An aspartate on a strand of HybF, a nickel incorporation protein for hydrogenases, offered a negative charge amid mostly nonpolar neighbours. The target came from an unclassified Actinomycetota bacterium, and the binder was a nanobody. All structures and binding outcomes here were computational estimates, and none was measured.

Target sequence: MHEIGITQGIIDRAREAAVQNGAERITEVHIVITPVADFTEDALQMFFTMLTEDDDLFRGAVLHADHRPVAATCQECGDEFSVEAPGPTCPKCGSFNVRLDPEAPMVQLTDVIIDEG

Starting nanobody: QVQLVESGGGPVEAGGSLRLSCAASGRTSSIKAMAWFRQAPGKEREFLSVLYWRSGSTSIADSVKGRFTMSRDPAKITVYLQMNGLKPEDTAVYYCAAARRIIVGGGYTAKVFDDWGQGTQVTVSS

Here is the predicted structure of the unmutated complex.
Amino acid sequence: MHEIGITQGIIDRAREAAVQNGAERITEVHIVITPVADFTEDALQMFFTMLTEDDDLFRGAVLHADHRPVAATCQECGDEFSVEAPGPTCPKCGSFNVRLDPEAPMVQLTDVIIDEG
Amino acid sequence: QVQLVESGGGPVEAGGSLRLSCAASGRTSSIKAMAWFRQAPGKEREFLSVLYWRSGSTSIADSVKGRFTMSRDPAKITVYLQMNGLKPEDTAVYYCAAARRIIVGGGYTAKVFDDWGQGTQVTVSS
Repeated sequence: MHEIGITQGIIDRAREAAVQNGAERITEVHIVITPVADFTEDALQMFFTMLTEDDDLFRGAVLHADHRPVAATCQECGDEFSVEAPGPTCPKCGSFNVRLDPEAPMVQLTDVIIDEG
Repeated sequence: QVQLVESGGGPVEAGGSLRLSCAASGRTSSIKAMAWFRQAPGKEREFLSVLYWRSGSTSIADSVKGRFTMSRDPAKITVYLQMNGLKPEDTAVYYCAAARRIIVGGGYTAKVFDDWGQGTQVTVSS
């Protein structure tokens, strides 16, 4: 899908934040992934490595992913619950007709650790 | 290491105001952001406000928007929380926190803050 574009966007945002803070190097990039994502953490990790391997600012940088649940509503019975994995079913009635929070992101950059020199 | 000391808490009547202070000392050049949290009895620690040190910009939780304002003293590593229109529900221990990492998005969890103060009690009577 568009995993490479999502990963490049994370890298661009991390670079912007680091440069605004006078960083010489980024050592860690921290993200959240939610069940809205239609790709795996492994895909993001692979693209992060590929897109940063020749970038001195990101030399040696590690991508840390935290998996965050998303609020959901069953469209059959109206039950409200928390989803932790893709492909949810309603815990009350078993329906596949589940709506995830439309405001939830697939991936969100949360923080960056820099080398202050 | 960074040492954080909160002050300005105490008893106050509903509708009243308080101004909390948090002074940082130690290796303060590493501070990228400072924040206020609170914890009511039997509840989890709640994010209130963050100030990004380099820009001076702030973000505030919706639950206290319009009543609480965060600011700083640029000459010192000190931040303030001005609390107006206080309610009994605001009764809590208020904590100052500092981050030595760059916080980018709106997920203000306690995990991204590296140094914490001891807290100051605010008690709002009705």

Numbering runs sequentially along each chain, not by an antibody scheme, and substitutions always refer to the binder. At the start, CDR3 lay along the target strand, with I102 and V104 making backbone hydrogen bonds to it and R101 pairing with that aspartate, target D111. K32 in CDR1 formed a salt bridge with target E116, while R54 in CDR2 reached target Q20 and N21 on a helix.

## Trial 1: R54Y and R101V

The R54Y/R101V variant was predicted to be far less able to bind the target. R54 had hydrogen-bonded to the backbone of target Q20, and R101 had paired with target D111 and lain against I113. Without both arginines no reliable complex emerged, and their effects could not be separated.

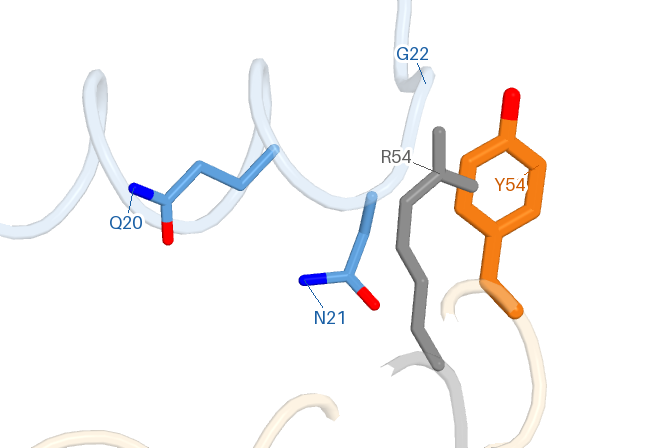
R54Y near target Q20 and N21, with the old side chain gray, the new one orange and target residues blue. These views use one predicted model apiece and draw its polar contacts as dashes; the text counts only contacts that most of the models share.

## Trial 2: V104D

For V104D, the computed call was strongly unfavorable. This CDR3 valine had rested on target L109 while pairing its backbone with T110. The variant could not be placed with confidence, probably because a carboxylate is costly to bury against leucine.

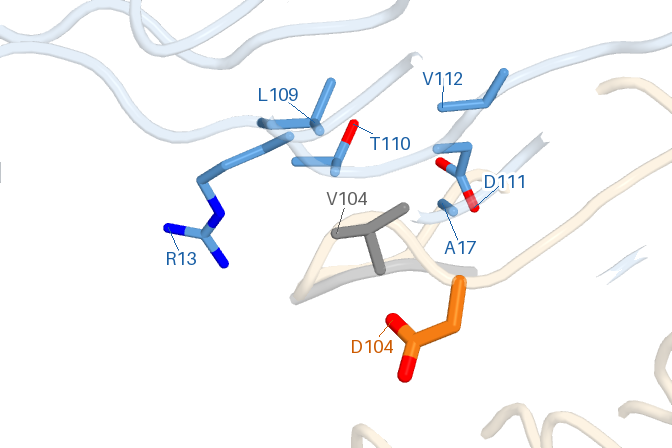
V104D with target L109, T110 and V112.

## Trial 3: G107I

As far as predicted binding went, G107I was beneficial. The CDR3 glycine had made no lasting contact, whereas isoleucine packed against target Q108, plausibly covering surface that had been left bare. This became the running best.

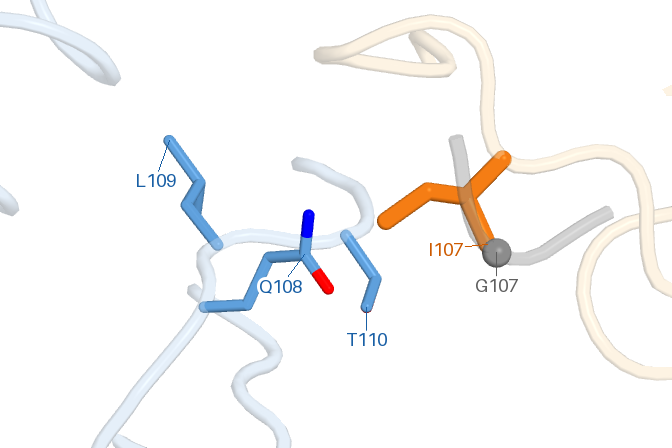
G107I beside target Q108, L109 and T110.

## Trial 4: V112M

Against the running best, V112M raised the predicted affinity. The CDR3 valine had touched only target D111, and the longer methionine also reached T110. Binder V104 gained contact with target T110 and I107 with target V32, although R54 came away from target N21. The loop seemed to sit more snugly, and M112 was carried forward.

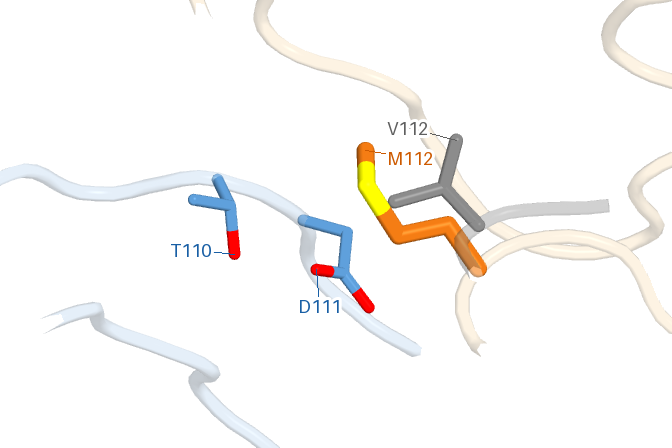
V112M with target T110 and D111.

## Trial 5: R101K

Modelled binding of the R101K variant showed a large loss relative to the running best. Lysine kept the salt bridge to target D111 but lost the packing on I113. New contacts from binder R54 to target N21 and binder V104 to target D111 did not compensate. Positive charge alone was apparently insufficient.

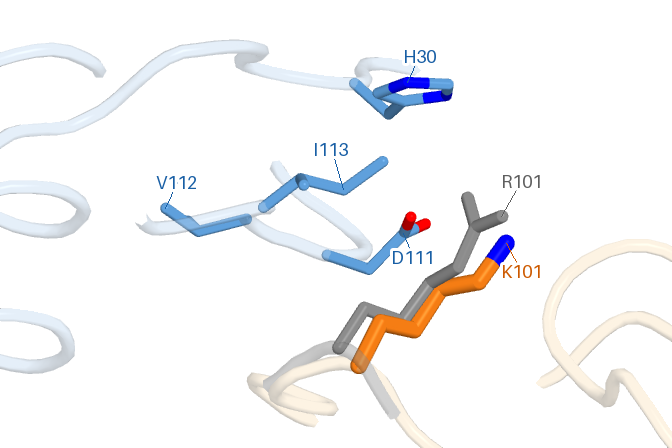
R101K among target H30, D111 and I113.

## Trial 6: V104T

V104T was predicted to leave binding about unchanged. Threonine, shaped much like valine, preserved the packing and backbone pairing, and added hydrogen bonds to the backbone of target L109 and T110. These may only have repaid the cost of burying a hydroxyl. Valine stayed.

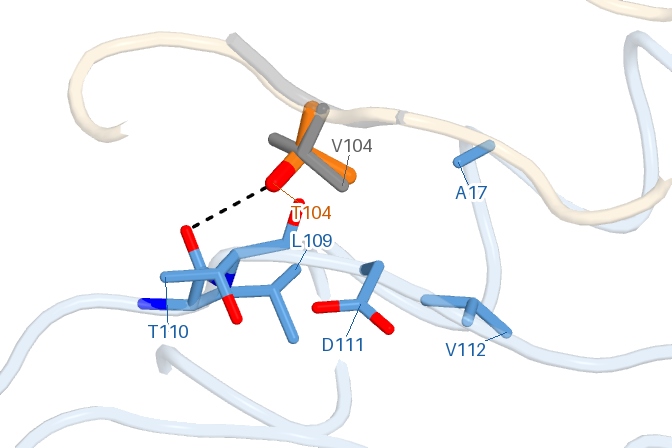
V104T with target L109, T110 and V112.

## Trial 7: R54G

The R54G variant was expected to bind about as well as the running best. Glycine gave up the hydrogen bond to the backbone of target Q20 and made no steady contact, suggesting that this CDR2 arginine contributed little. The substitution was not kept.

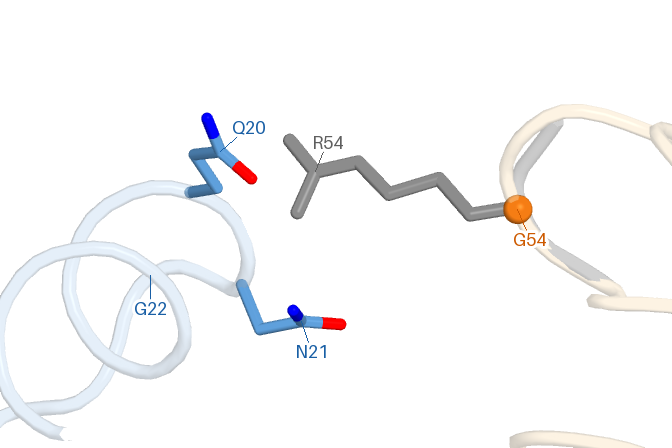
R54G near target Q20, N21 and G22.

## Trial 8: R101S

The computed verdict on R101S was unfavorable. Serine hydrogen-bonded to target D111, but the salt bridge and the packing on I113 disappeared, and binder I102 lost touch with target A17. A short, neutral side chain seemed a poor replacement for arginine's reach and charge.

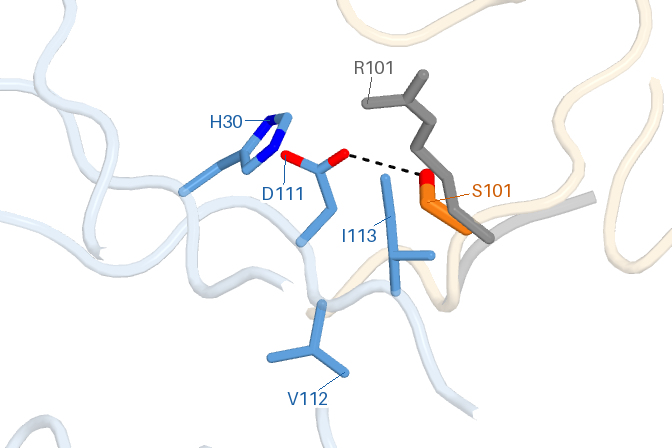
R101S among target H30, D111 and I113.

## Trial 9: I107T

For predicted binding, I107T was detrimental. In the running best, isoleucine covered target V32, Q108 and T110. Threonine packed only on T110, and its hydrogen bonds to target R68 and Q108 apparently did not make up for the lost nonpolar contact.

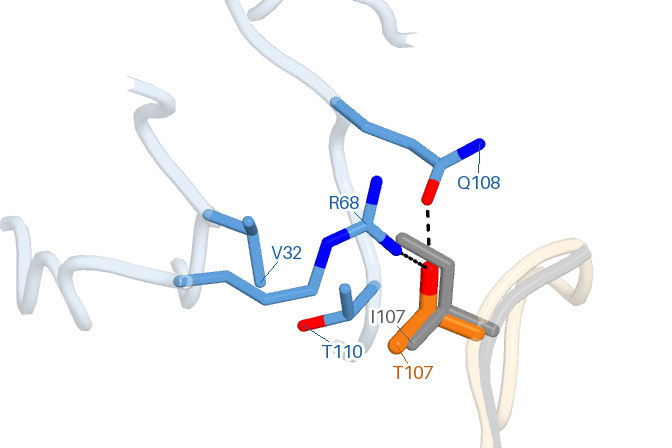
I107T with target V32, R68, Q108 and T110.

## Trial 10: I102W

Relative to the running best, I102W sharply lowered the expected affinity. This CDR3 isoleucine had nestled between target A17 and N21 on the helix and I114 on the strand, its backbone paired with target V112. Tryptophan gave no dependable binding mode, presumably because its rings were too bulky for the groove.

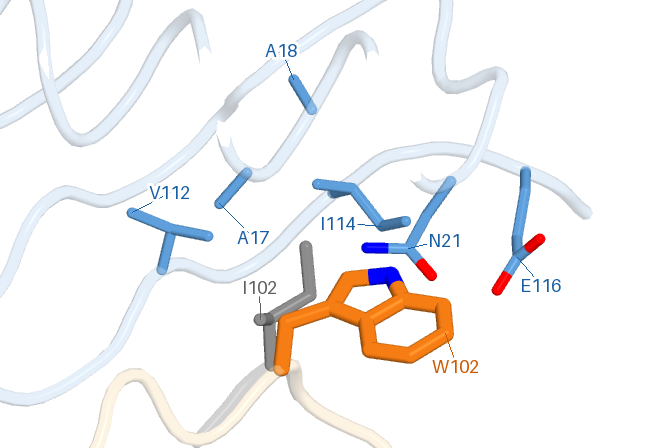
I102W among target A17, N21, V112 and I114.

## Trial 11: I103L and T109P

The I103L/T109P variant registered a large loss in modelled binding. Both residues at binder position 103 only grazed target T110 and D111, and proline dropped T109's faint contact with target R68. The larger changes lay elsewhere: binder V104 came off target T110, and I107 off target V32 and T110. Binder G105 gained a backbone bond to target T110, and R54 touched target N21 again. CDR3 had probably been reshaped, though neither substitution could be singled out.

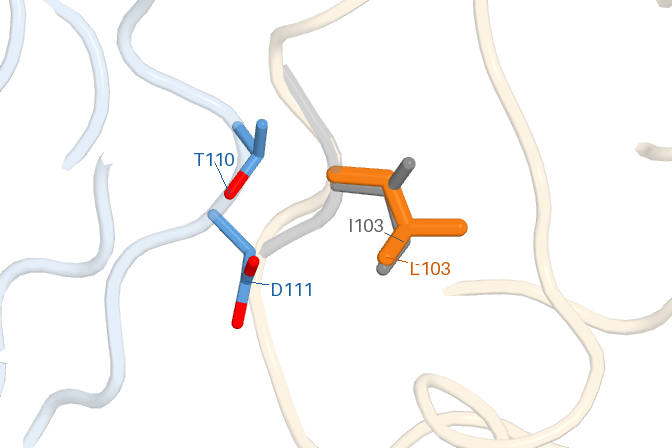
I103L beside target T110 and D111.

## Trial 12: S55D and V104I

Together, S55D and V104I were predicted to strengthen binding. Position 55 in CDR2 made no steady contact before or after. Isoleucine at 104 kept valine's interactions and extended to target V112. Fuller packing was a plausible explanation, but neither substitution was tested alone. Both entered the running best.

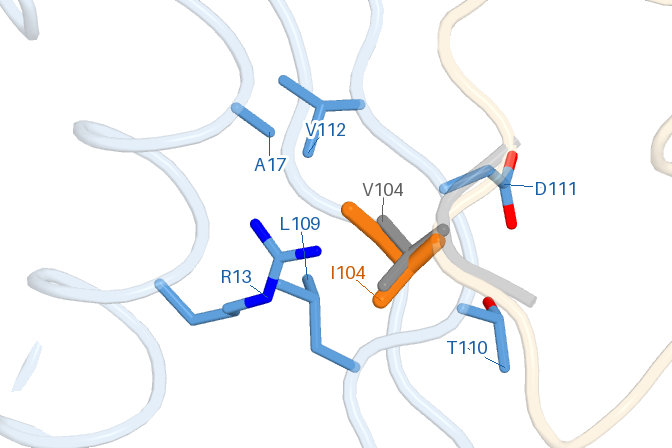
V104I with target L109, T110 and V112.

## Trial 13: K32L and R54P

The K32L/R54P variant was computed to be less able to bind. K32 had packed against target I114 and paired with E116, while R54 by now only brushed target Q20. Both replacements merely skimmed target N21. Since R54G had been tolerated, the lost lysine contacts were a likely cause, although proline could also have distorted CDR2.

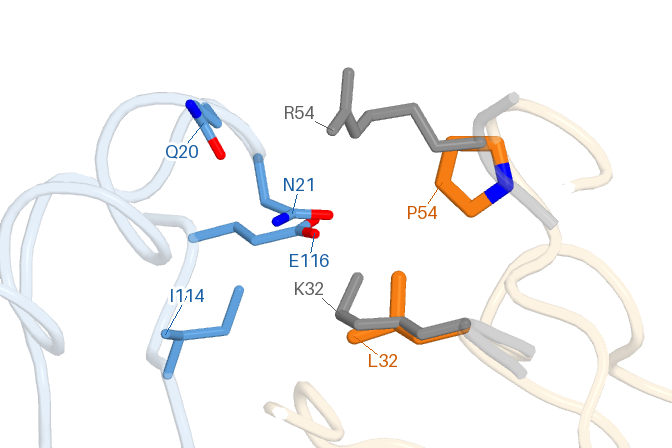
K32L and R54P with target Q20, N21, I114 and E116.

## Trial 14: I102M

For I102M, the predicted effect on binding was unfavorable. Methionine retained all of isoleucine's partners and added target A18, while binder K111 gained contact with target D66. The contacts did not explain the loss, though a flexible chain may fit this groove less well than a compact, branched one.

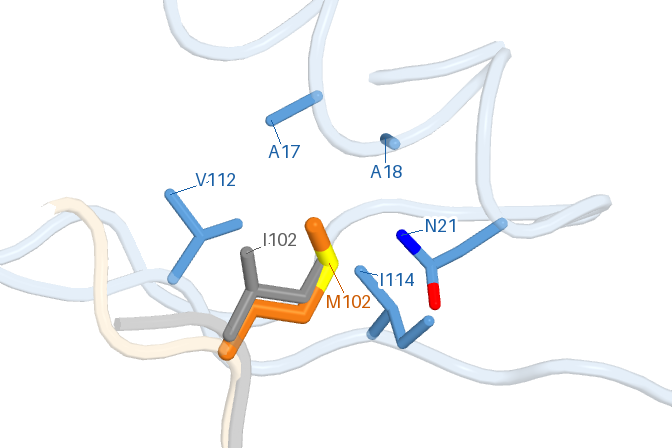
I102M among target A17, A18, N21, V112 and I114.

## Trial 15: R101H

In terms of modelled binding, R101H was detrimental. Histidine packed on target D111, V112 and I113, but offered D111 a hydrogen bond in place of the salt bridge. Its mostly neutral ring was probably a poorer partner for the carboxylate.

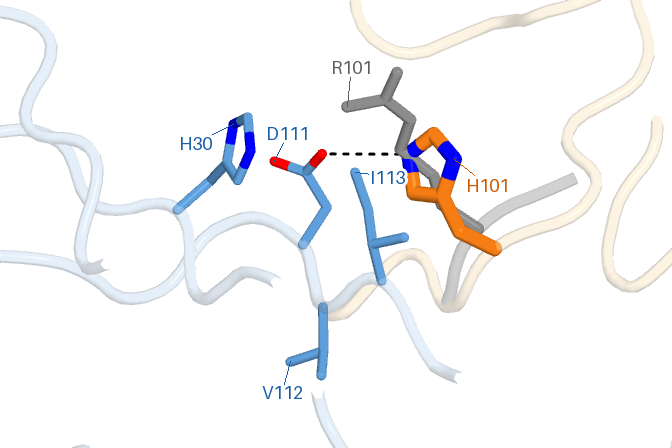
R101H among target D111, V112 and I113.

## Trial 16: I107G

Compared with the running best, I107G lowered the predicted affinity. Restoring glycine removed the packing on target V32, Q108 and T110, and binder K32 left target I114. New backbone hydrogen bonds, from binder G105 to target T110 and binder G106 to target R68, did not offset this, in keeping with the threonine result.

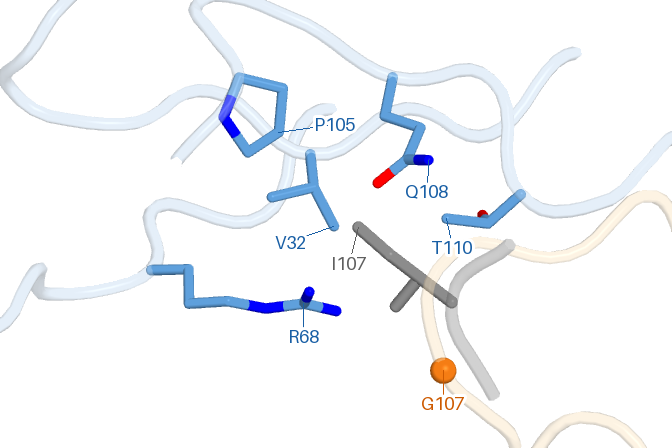
I107G with target V32, R68, Q108 and T110.

## Trial 17: R101K

Tried again with D55 and I104 present, R101K gave a loss in computed binding, milder than before. This time lysine kept both the salt bridge to target D111 and the packing on I113, so the contacts offered no explanation. Arginine's flat guanidinium group may simply engage a carboxylate better.

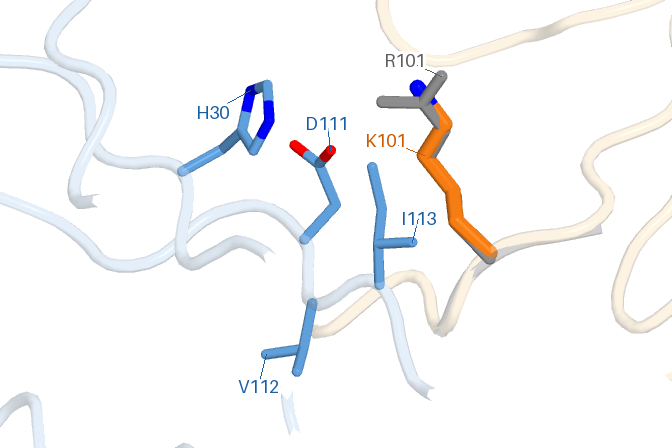
R101K with target H30, D111, V112 and I113.

## Trial 18: R101M

R101M was predicted to weaken binding greatly, and no trustworthy complex was obtained. Methionine has much of arginine's length but cannot form its salt bridge with target D111, suggesting that nonpolar reach alone was not enough.

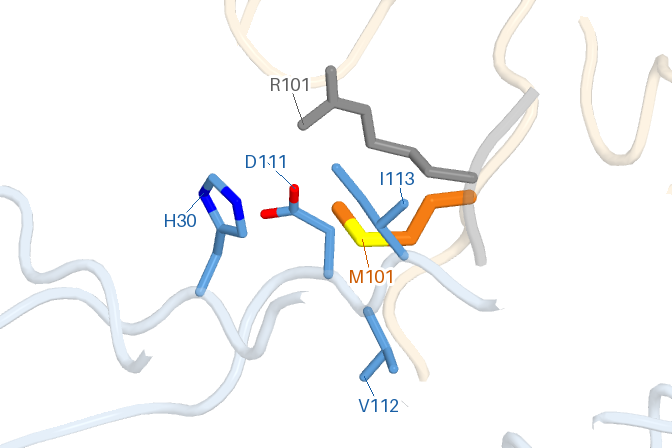
R101M, laid onto the earlier design's pose, with target H30, D111 and I113.

## The final design

The best design came from trial 12 and carried S55D, V104I, G107I and V112M. It was predicted to bind far better than the start, with a confidently modelled interface.

Final sequence: QVQLVESGGGPVEAGGSLRLSCAASGRTSSIKAMAWFRQAPGKEREFLSVLYWRDGSTSIADSVKGRFTMSRDPAKITVYLQMNGLKPEDTAVYYCAAARRIIIGGIYTAKMFDDWGQGTQVTVSS

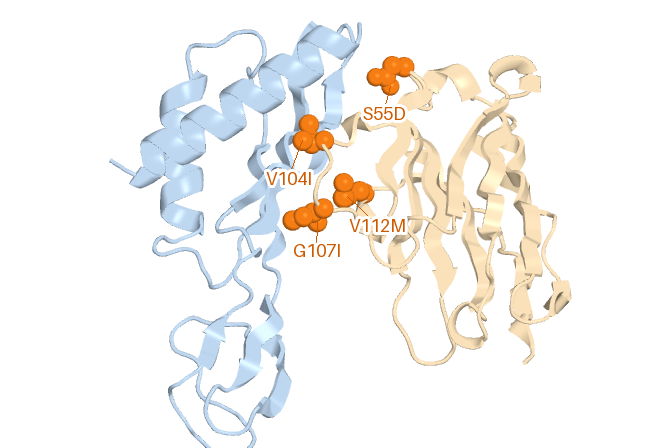
The whole final complex, with the target pale blue, the binder pale orange and side chains differing from the start as orange spheres.

## What HybF wants from a binder

The predictions favored a CDR3 laid along the target strand, with binder positions 102 and 104 bonded to the backbone of target V112 and T110. They favored arginine at 101, facing target D111 and I113, over every alternative tried, even lysine. Isoleucine suited the helix-strand groove at 102, and a branched, uncharged residue suited 104, where isoleucine appeared in the best design. Isoleucine at 107 covered target V32, Q108 and T110, and methionine at 112 spanned target T110 and D111.

Around this core, binder K32 and K111 paired with target E116 and D66, while the R54 side chain appeared dispensable. The predictions argued against replacing R101, putting tryptophan or methionine at 102, placing aspartate at 104, trading the packing at 107 for hydrogen bonds, and making the paired substitutions I103L/T109P or K32L/R54P.